# Reading a minibinder interface on a DUF1579 protein

A lone tryptophan lies among the strands and loops of the site targeted here, on a bacterial DUF1579 domain-containing protein. Facing it is a three-helix minibinder of 77 residues.

Target sequence: MSTASMSSTQTRDEEETGMGTRPVPEHQWLQKLVGEWRVETEMTTGPGQPAHRSEGTERVTSPGGLWAFAEGRAAMPDGTAMDHFSALGYDVSFREYRGCWFASMSSHLWKQTGTLSADGRVMTLDCVGPSMTRDGETANYRDVIEILDEDHRTLTSYGQDDDGHWHEFMKARYTRV

Starting binder: MRRKLTPEERRKRDFLREFLREQREALRELKRKGEKVPVVFLVQLAGFFAMYEGALPDDVMRELKAESRRIAEEARR

Every structure and binding outcome below is computed rather than measured. Each candidate edits the best binder so far, the incumbent, and is compared with it.

## Candidate 1

Does the p.Val40Pro variant enhance binding to the target?

Prediction: Yes, it greatly enhances binding and becomes the incumbent. Both side chains rest on target His167, while binder Gln23 moves its hydrogen bond from the backbone of target Thr45 to that of Gly46. Position 40 opens helix 2, where proline's constrained backbone may help start the helix.

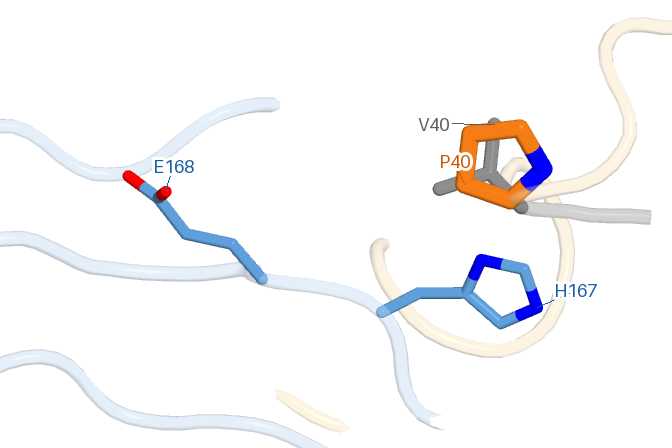
The p.Val40Pro edit, with the old side chain gray, the new one orange, and target His167 and Glu168 blue. Each close-up shows one of several predicted models, with close polar atoms joined by dashes; the discussion ignores those that don't recur across predictions.

## Candidate 2

Does p.Pro40Leu reduce the binder's affinity for the target?

Prediction: Yes, it reduces it sharply. The binder cannot be placed reliably, so leucine's contacts are unknown. Since valine also trails proline, the position probably needs a good helix starter more than hydrophobic bulk.

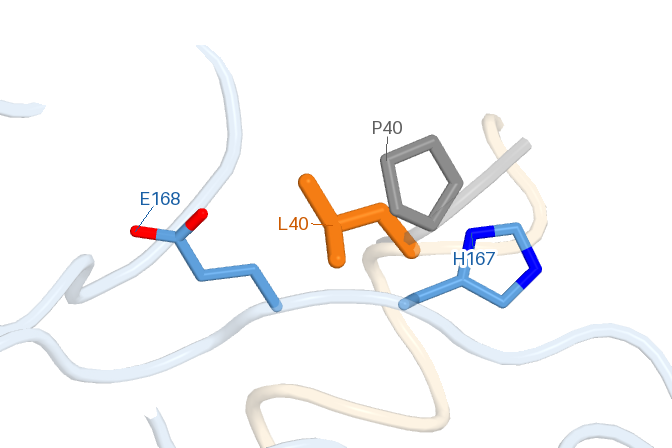
The p.Pro40Leu edit with target His167 and Glu168.

## Candidate 3

Which label fits p.Phe49Met: beneficial, detrimental, or neutral?

Prediction: Beneficial, and the edit is carried forward. Either side chain reaches from helix 2 to target Met132, and binder Ala50 loses its contact there. Flexible methionine may fit this loop more comfortably than a rigid ring, but the contacts do not explain the gain.

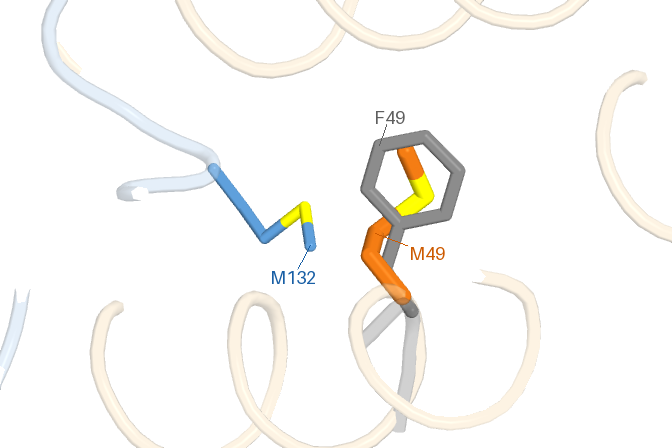
The p.Phe49Met edit beside target Met132.

## Candidate 4

Assume p.Phe48Thr/p.Ala72Ser is introduced. Is binding expected to drop?

Prediction: Yes, steeply. In helix 2, Phe48 lies against target Met43, Thr45, His52 and Pro77, whereas threonine finds no lasting partner. In helix 3, serine keeps alanine's contact with target Thr133. Losing the large hydrophobic side chain is the likelier cause, though neither edit is tested alone.

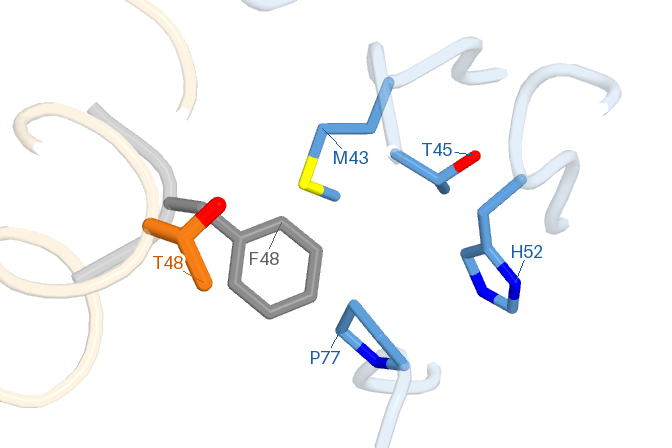
The p.Phe48Thr edit with target Met43, Thr45, His52 and Pro77.

## Candidate 5

How does p.Glu8Leu/p.Gln44Thr look for binding?

Prediction: Poor; binding deteriorates. Leucine in helix 1 touches target Thr80, as glutamate does. In helix 2, glutamine spans target Thr44 and Phe169, but threonine reaches only the former. The shorter reach may matter, although the two edits' effects cannot be separated.

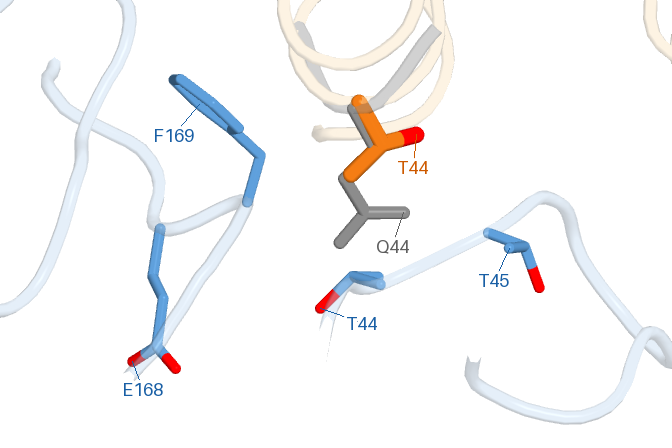
The p.Gln44Thr edit with target Thr44, Thr45, Glu168 and Phe169.

## Candidate 6

Does the p.Val43Asp variant enhance binding to the target?

Prediction: No, it greatly reduces binding. Valine in helix 2 nestles against target Gly159, Asp161 and His167. Aspartate still meets the glycine and histidine but brings its negative charge close to Asp161, suggesting repulsion where a nonpolar group fits well.

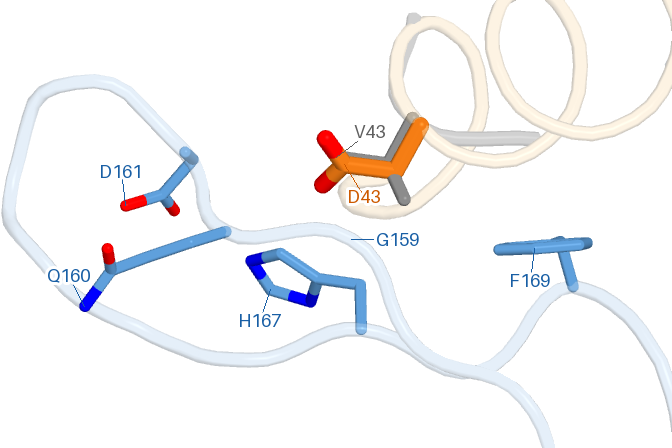
The p.Val43Asp edit with target Gly159, Asp161 and His167.

## Candidate 7

Does p.Phe48Met reduce the binder's affinity for the target?

Prediction: No, it leaves it about as is, and the incumbent keeps Phe48. Methionine gives up target Thr45 but holds Met43, His52 and Pro77. A long hydrophobic side chain apparently serves this patch as well as an aromatic ring.

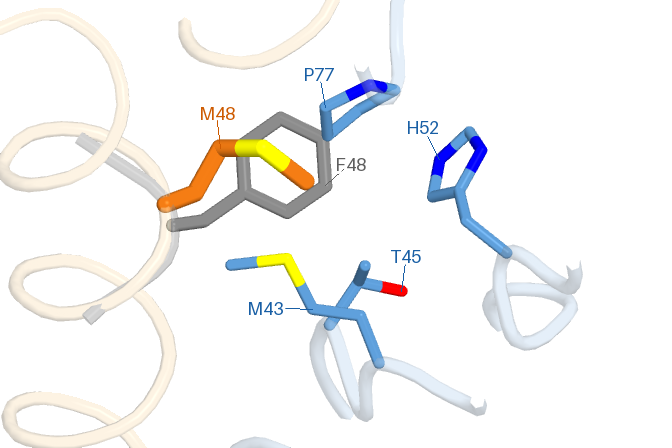
The p.Phe48Met edit with target Met43, Thr45, His52 and Pro77.

## Candidate 8

Is p.Gly47Leu best labelled beneficial, detrimental, or neutral?

Prediction: Strongly detrimental. Glycine in helix 2 only grazes target Met43 and Phe169, while leucine presses against Tyr141 and Phe169. Meanwhile, binder Phe19 and Phe41 lose their contacts with target Thr45 and Gly46, respectively. The added bulk may keep the helix from seating closely, so new contacts need not mean a better fit.

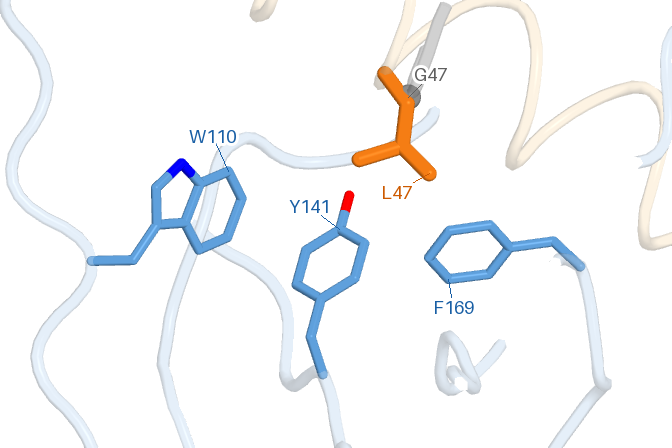
The p.Gly47Leu edit with target Trp110, Tyr141 and Phe169, the old binder overlaid on the new pose.

## Candidate 9

Suppose p.Val43Phe/p.Leu56Tyr is introduced. Is binding expected to fall?

Prediction: Yes, by a wide margin. No trustworthy arrangement of the complex emerges. Phenylalanine may overfill valine's place beside target Gly159. Binder Leu56, in a loop, has no consistent target partner, but its replacement could also contribute.

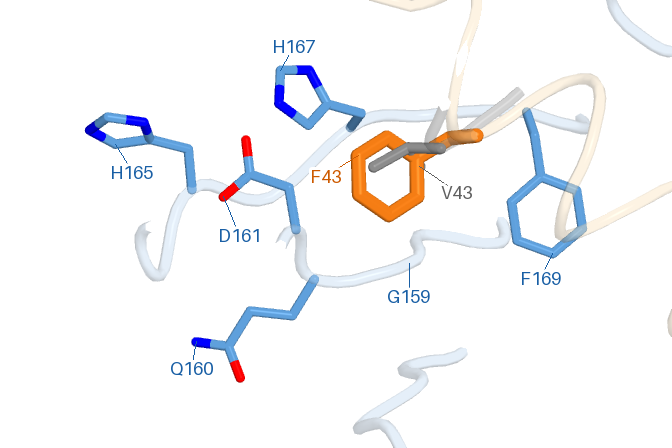
The p.Val43Phe edit with target Gly159, Asp161, His167 and Phe169.

## Candidate 10

How does p.Phe48Tyr look for binding?

Prediction: Poor, with binding weakened. Tyrosine keeps target Met43, Thr45 and Pro77 but loses His52. Its only addition is a hydroxyl, which may be awkward to accommodate in this largely nonpolar patch.

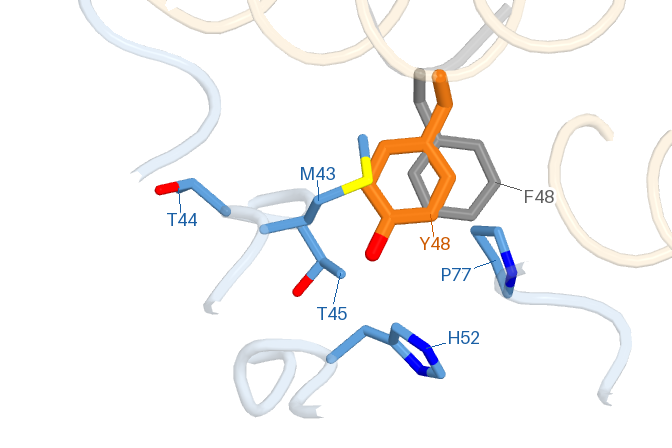
The p.Phe48Tyr edit with target Met43, Thr45, His52 and Pro77.

## Candidate 11

Does the p.Val43Met variant enhance binding to the target?

Prediction: No, it reduces binding severely. Methionine retains target Gly159 and His167, loses Asp161, and adds Met132 and Phe169, while binder Gln44 loses its own contact with Phe169. Being nonpolar thus seems insufficient at position 43; the side chain probably must be compact too.

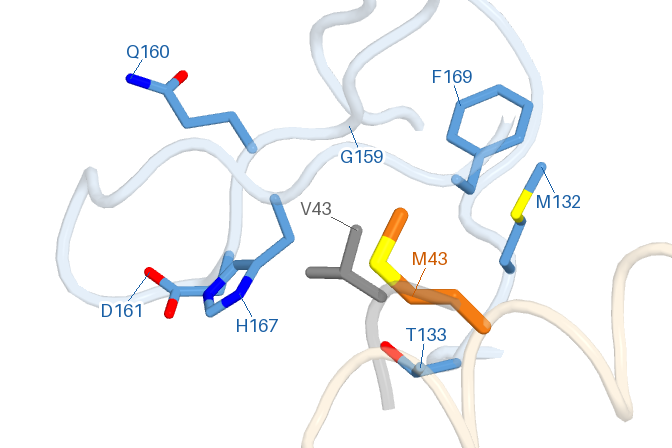
The p.Val43Met edit with target Met132, Gly159, His167 and Phe169.

## Candidate 12

Does p.Pro40Asp reduce the binder's affinity for the target?

Prediction: No, affinity stays about level, and Pro40 remains. Aspartate rests on target His167 just as proline does. Though chemically unlike, both suit a helix's first turn, where aspartate's charge complements exposed backbone amides. That could explain their advantage over valine and leucine.

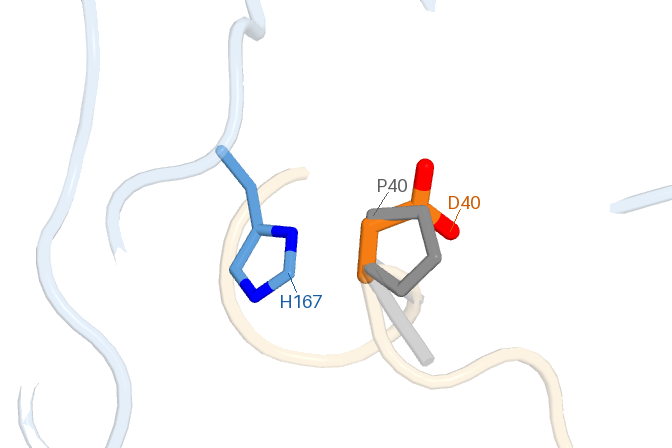
The p.Pro40Asp edit beside target His167.

## Candidate 13

Which label fits p.Lys12Arg/p.Pro38Ile: beneficial, detrimental, or neutral?

Prediction: Neutral, and neither edit is kept. In helix 1, arginine trades lysine's hydrogen bond to target Thr80 for contact with Met105. In the loop, isoleucine loses proline's hold on target Pro47, which binder Val37 now touches. Gains and losses may roughly cancel.

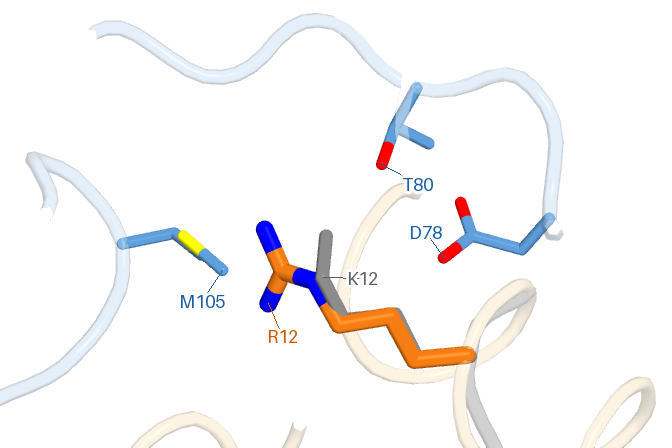
The p.Lys12Arg edit with target Asp78, Thr80 and Met105.

## Candidate 14

Assume p.Tyr52Arg is introduced. Is binding expected to drop?

Prediction: Yes, drastically. Tyrosine at the end of helix 2 lies against target Met76, Pro77 and Asp78, hydrogen bonding to that aspartate's backbone and side chain. With arginine, the binder's placement is uncertain. A complementary charge apparently cannot replace the combination of ring and hydroxyl.

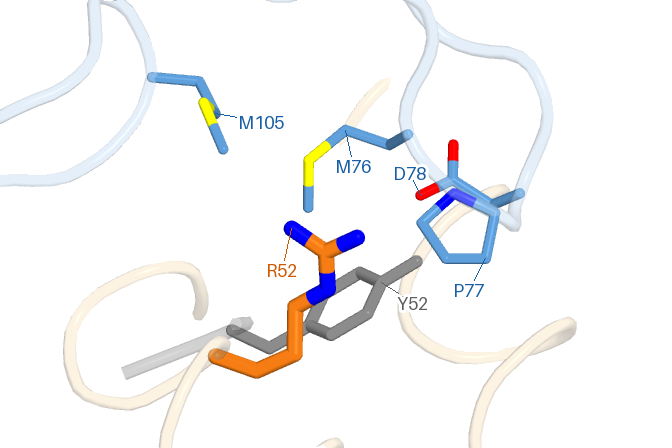
The p.Tyr52Arg edit with target Met76, Pro77, Asp78 and Met105.

## Candidate 15

How does p.Arg11Glu look for binding?

Prediction: Poor; binding declines. Arginine in helix 1 leans on target Thr80, whereas glutamate merely brushes Thr80 and Asp78. Binder Tyr52 also loses touch with target Pro77. A negative charge is plausibly unwelcome so near the target's aspartate.

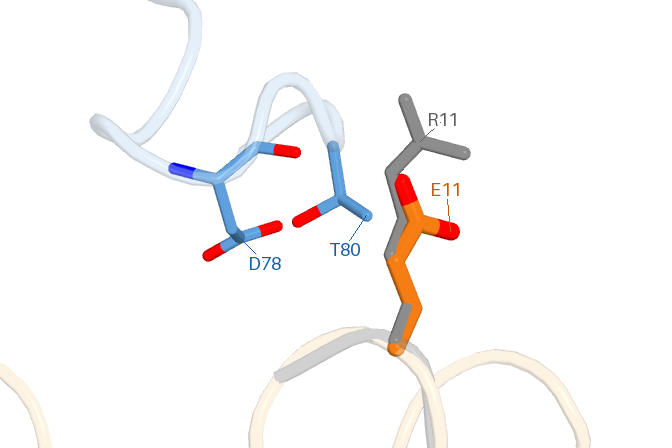
The p.Arg11Glu edit with target Asp78 and Thr80.

## Candidate 16

Does the p.Arg11His/p.Val39Pro variant enhance binding to the target?

Prediction: Yes, it enhances binding, and both edits are kept. Histidine exchanges arginine's contact with target Thr80 for one with Asp78, including a hydrogen bond to its backbone. Proline touches target His167 more lightly than valine but may stiffen the loop before helix 2. Either edit, or both, could be responsible.

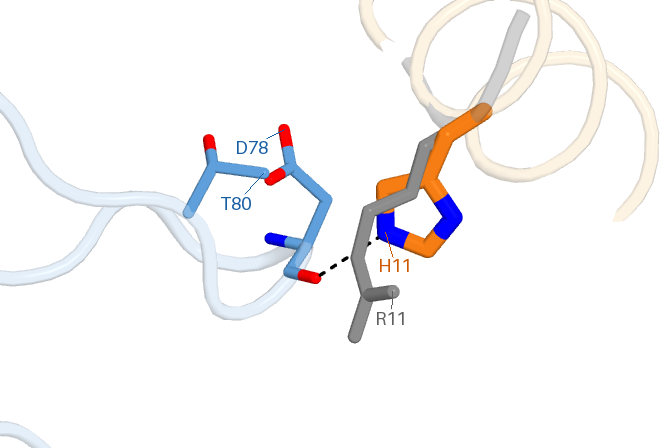
The p.Arg11His edit with target Asp78 and Thr80.

## What the predictions favor

The best design overall is candidate 16, which carries p.Arg11His/p.Val39Pro/p.Val40Pro/p.Phe49Met and is predicted to bind far better than the start.

Final binder: MRRKLTPEERHKRDFLREFLREQREALRELKRKGEKVPPPFLVQLAGFMAMYEGALPDDVMRELKAESRRIAEEARR

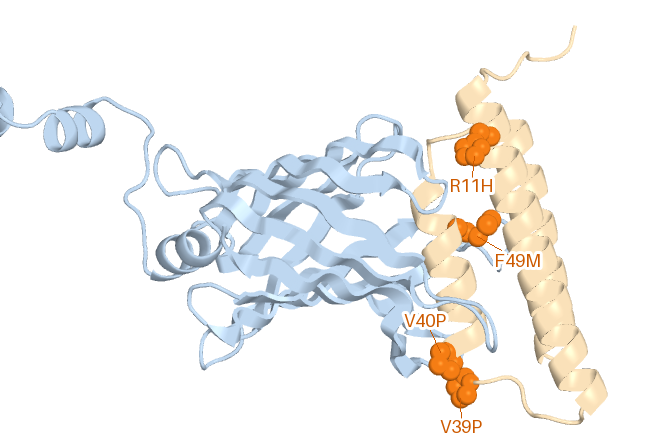
The whole final complex, with the target pale blue, the binder pale orange, and side chains that differ from the start as orange spheres.

Helix 2 carries the center of the modelled interface. The predictions favor proline or aspartate at binder position 40, compact nonpolar valine at 43, and glycine at 47. Further along, they favor phenylalanine or methionine at 48, methionine at 49 against target Met132, and tyrosine at 52 against target Asp78. Outside that helix, histidine at 11 and proline at 39 are favored as a pair.

They argue against acidic side chains at binder positions 11 and 43, both near target aspartates, and against extra bulk at 43 or 47. Also best avoided are valine or leucine at 40, tyrosine and probably threonine at 48, and arginine at 52.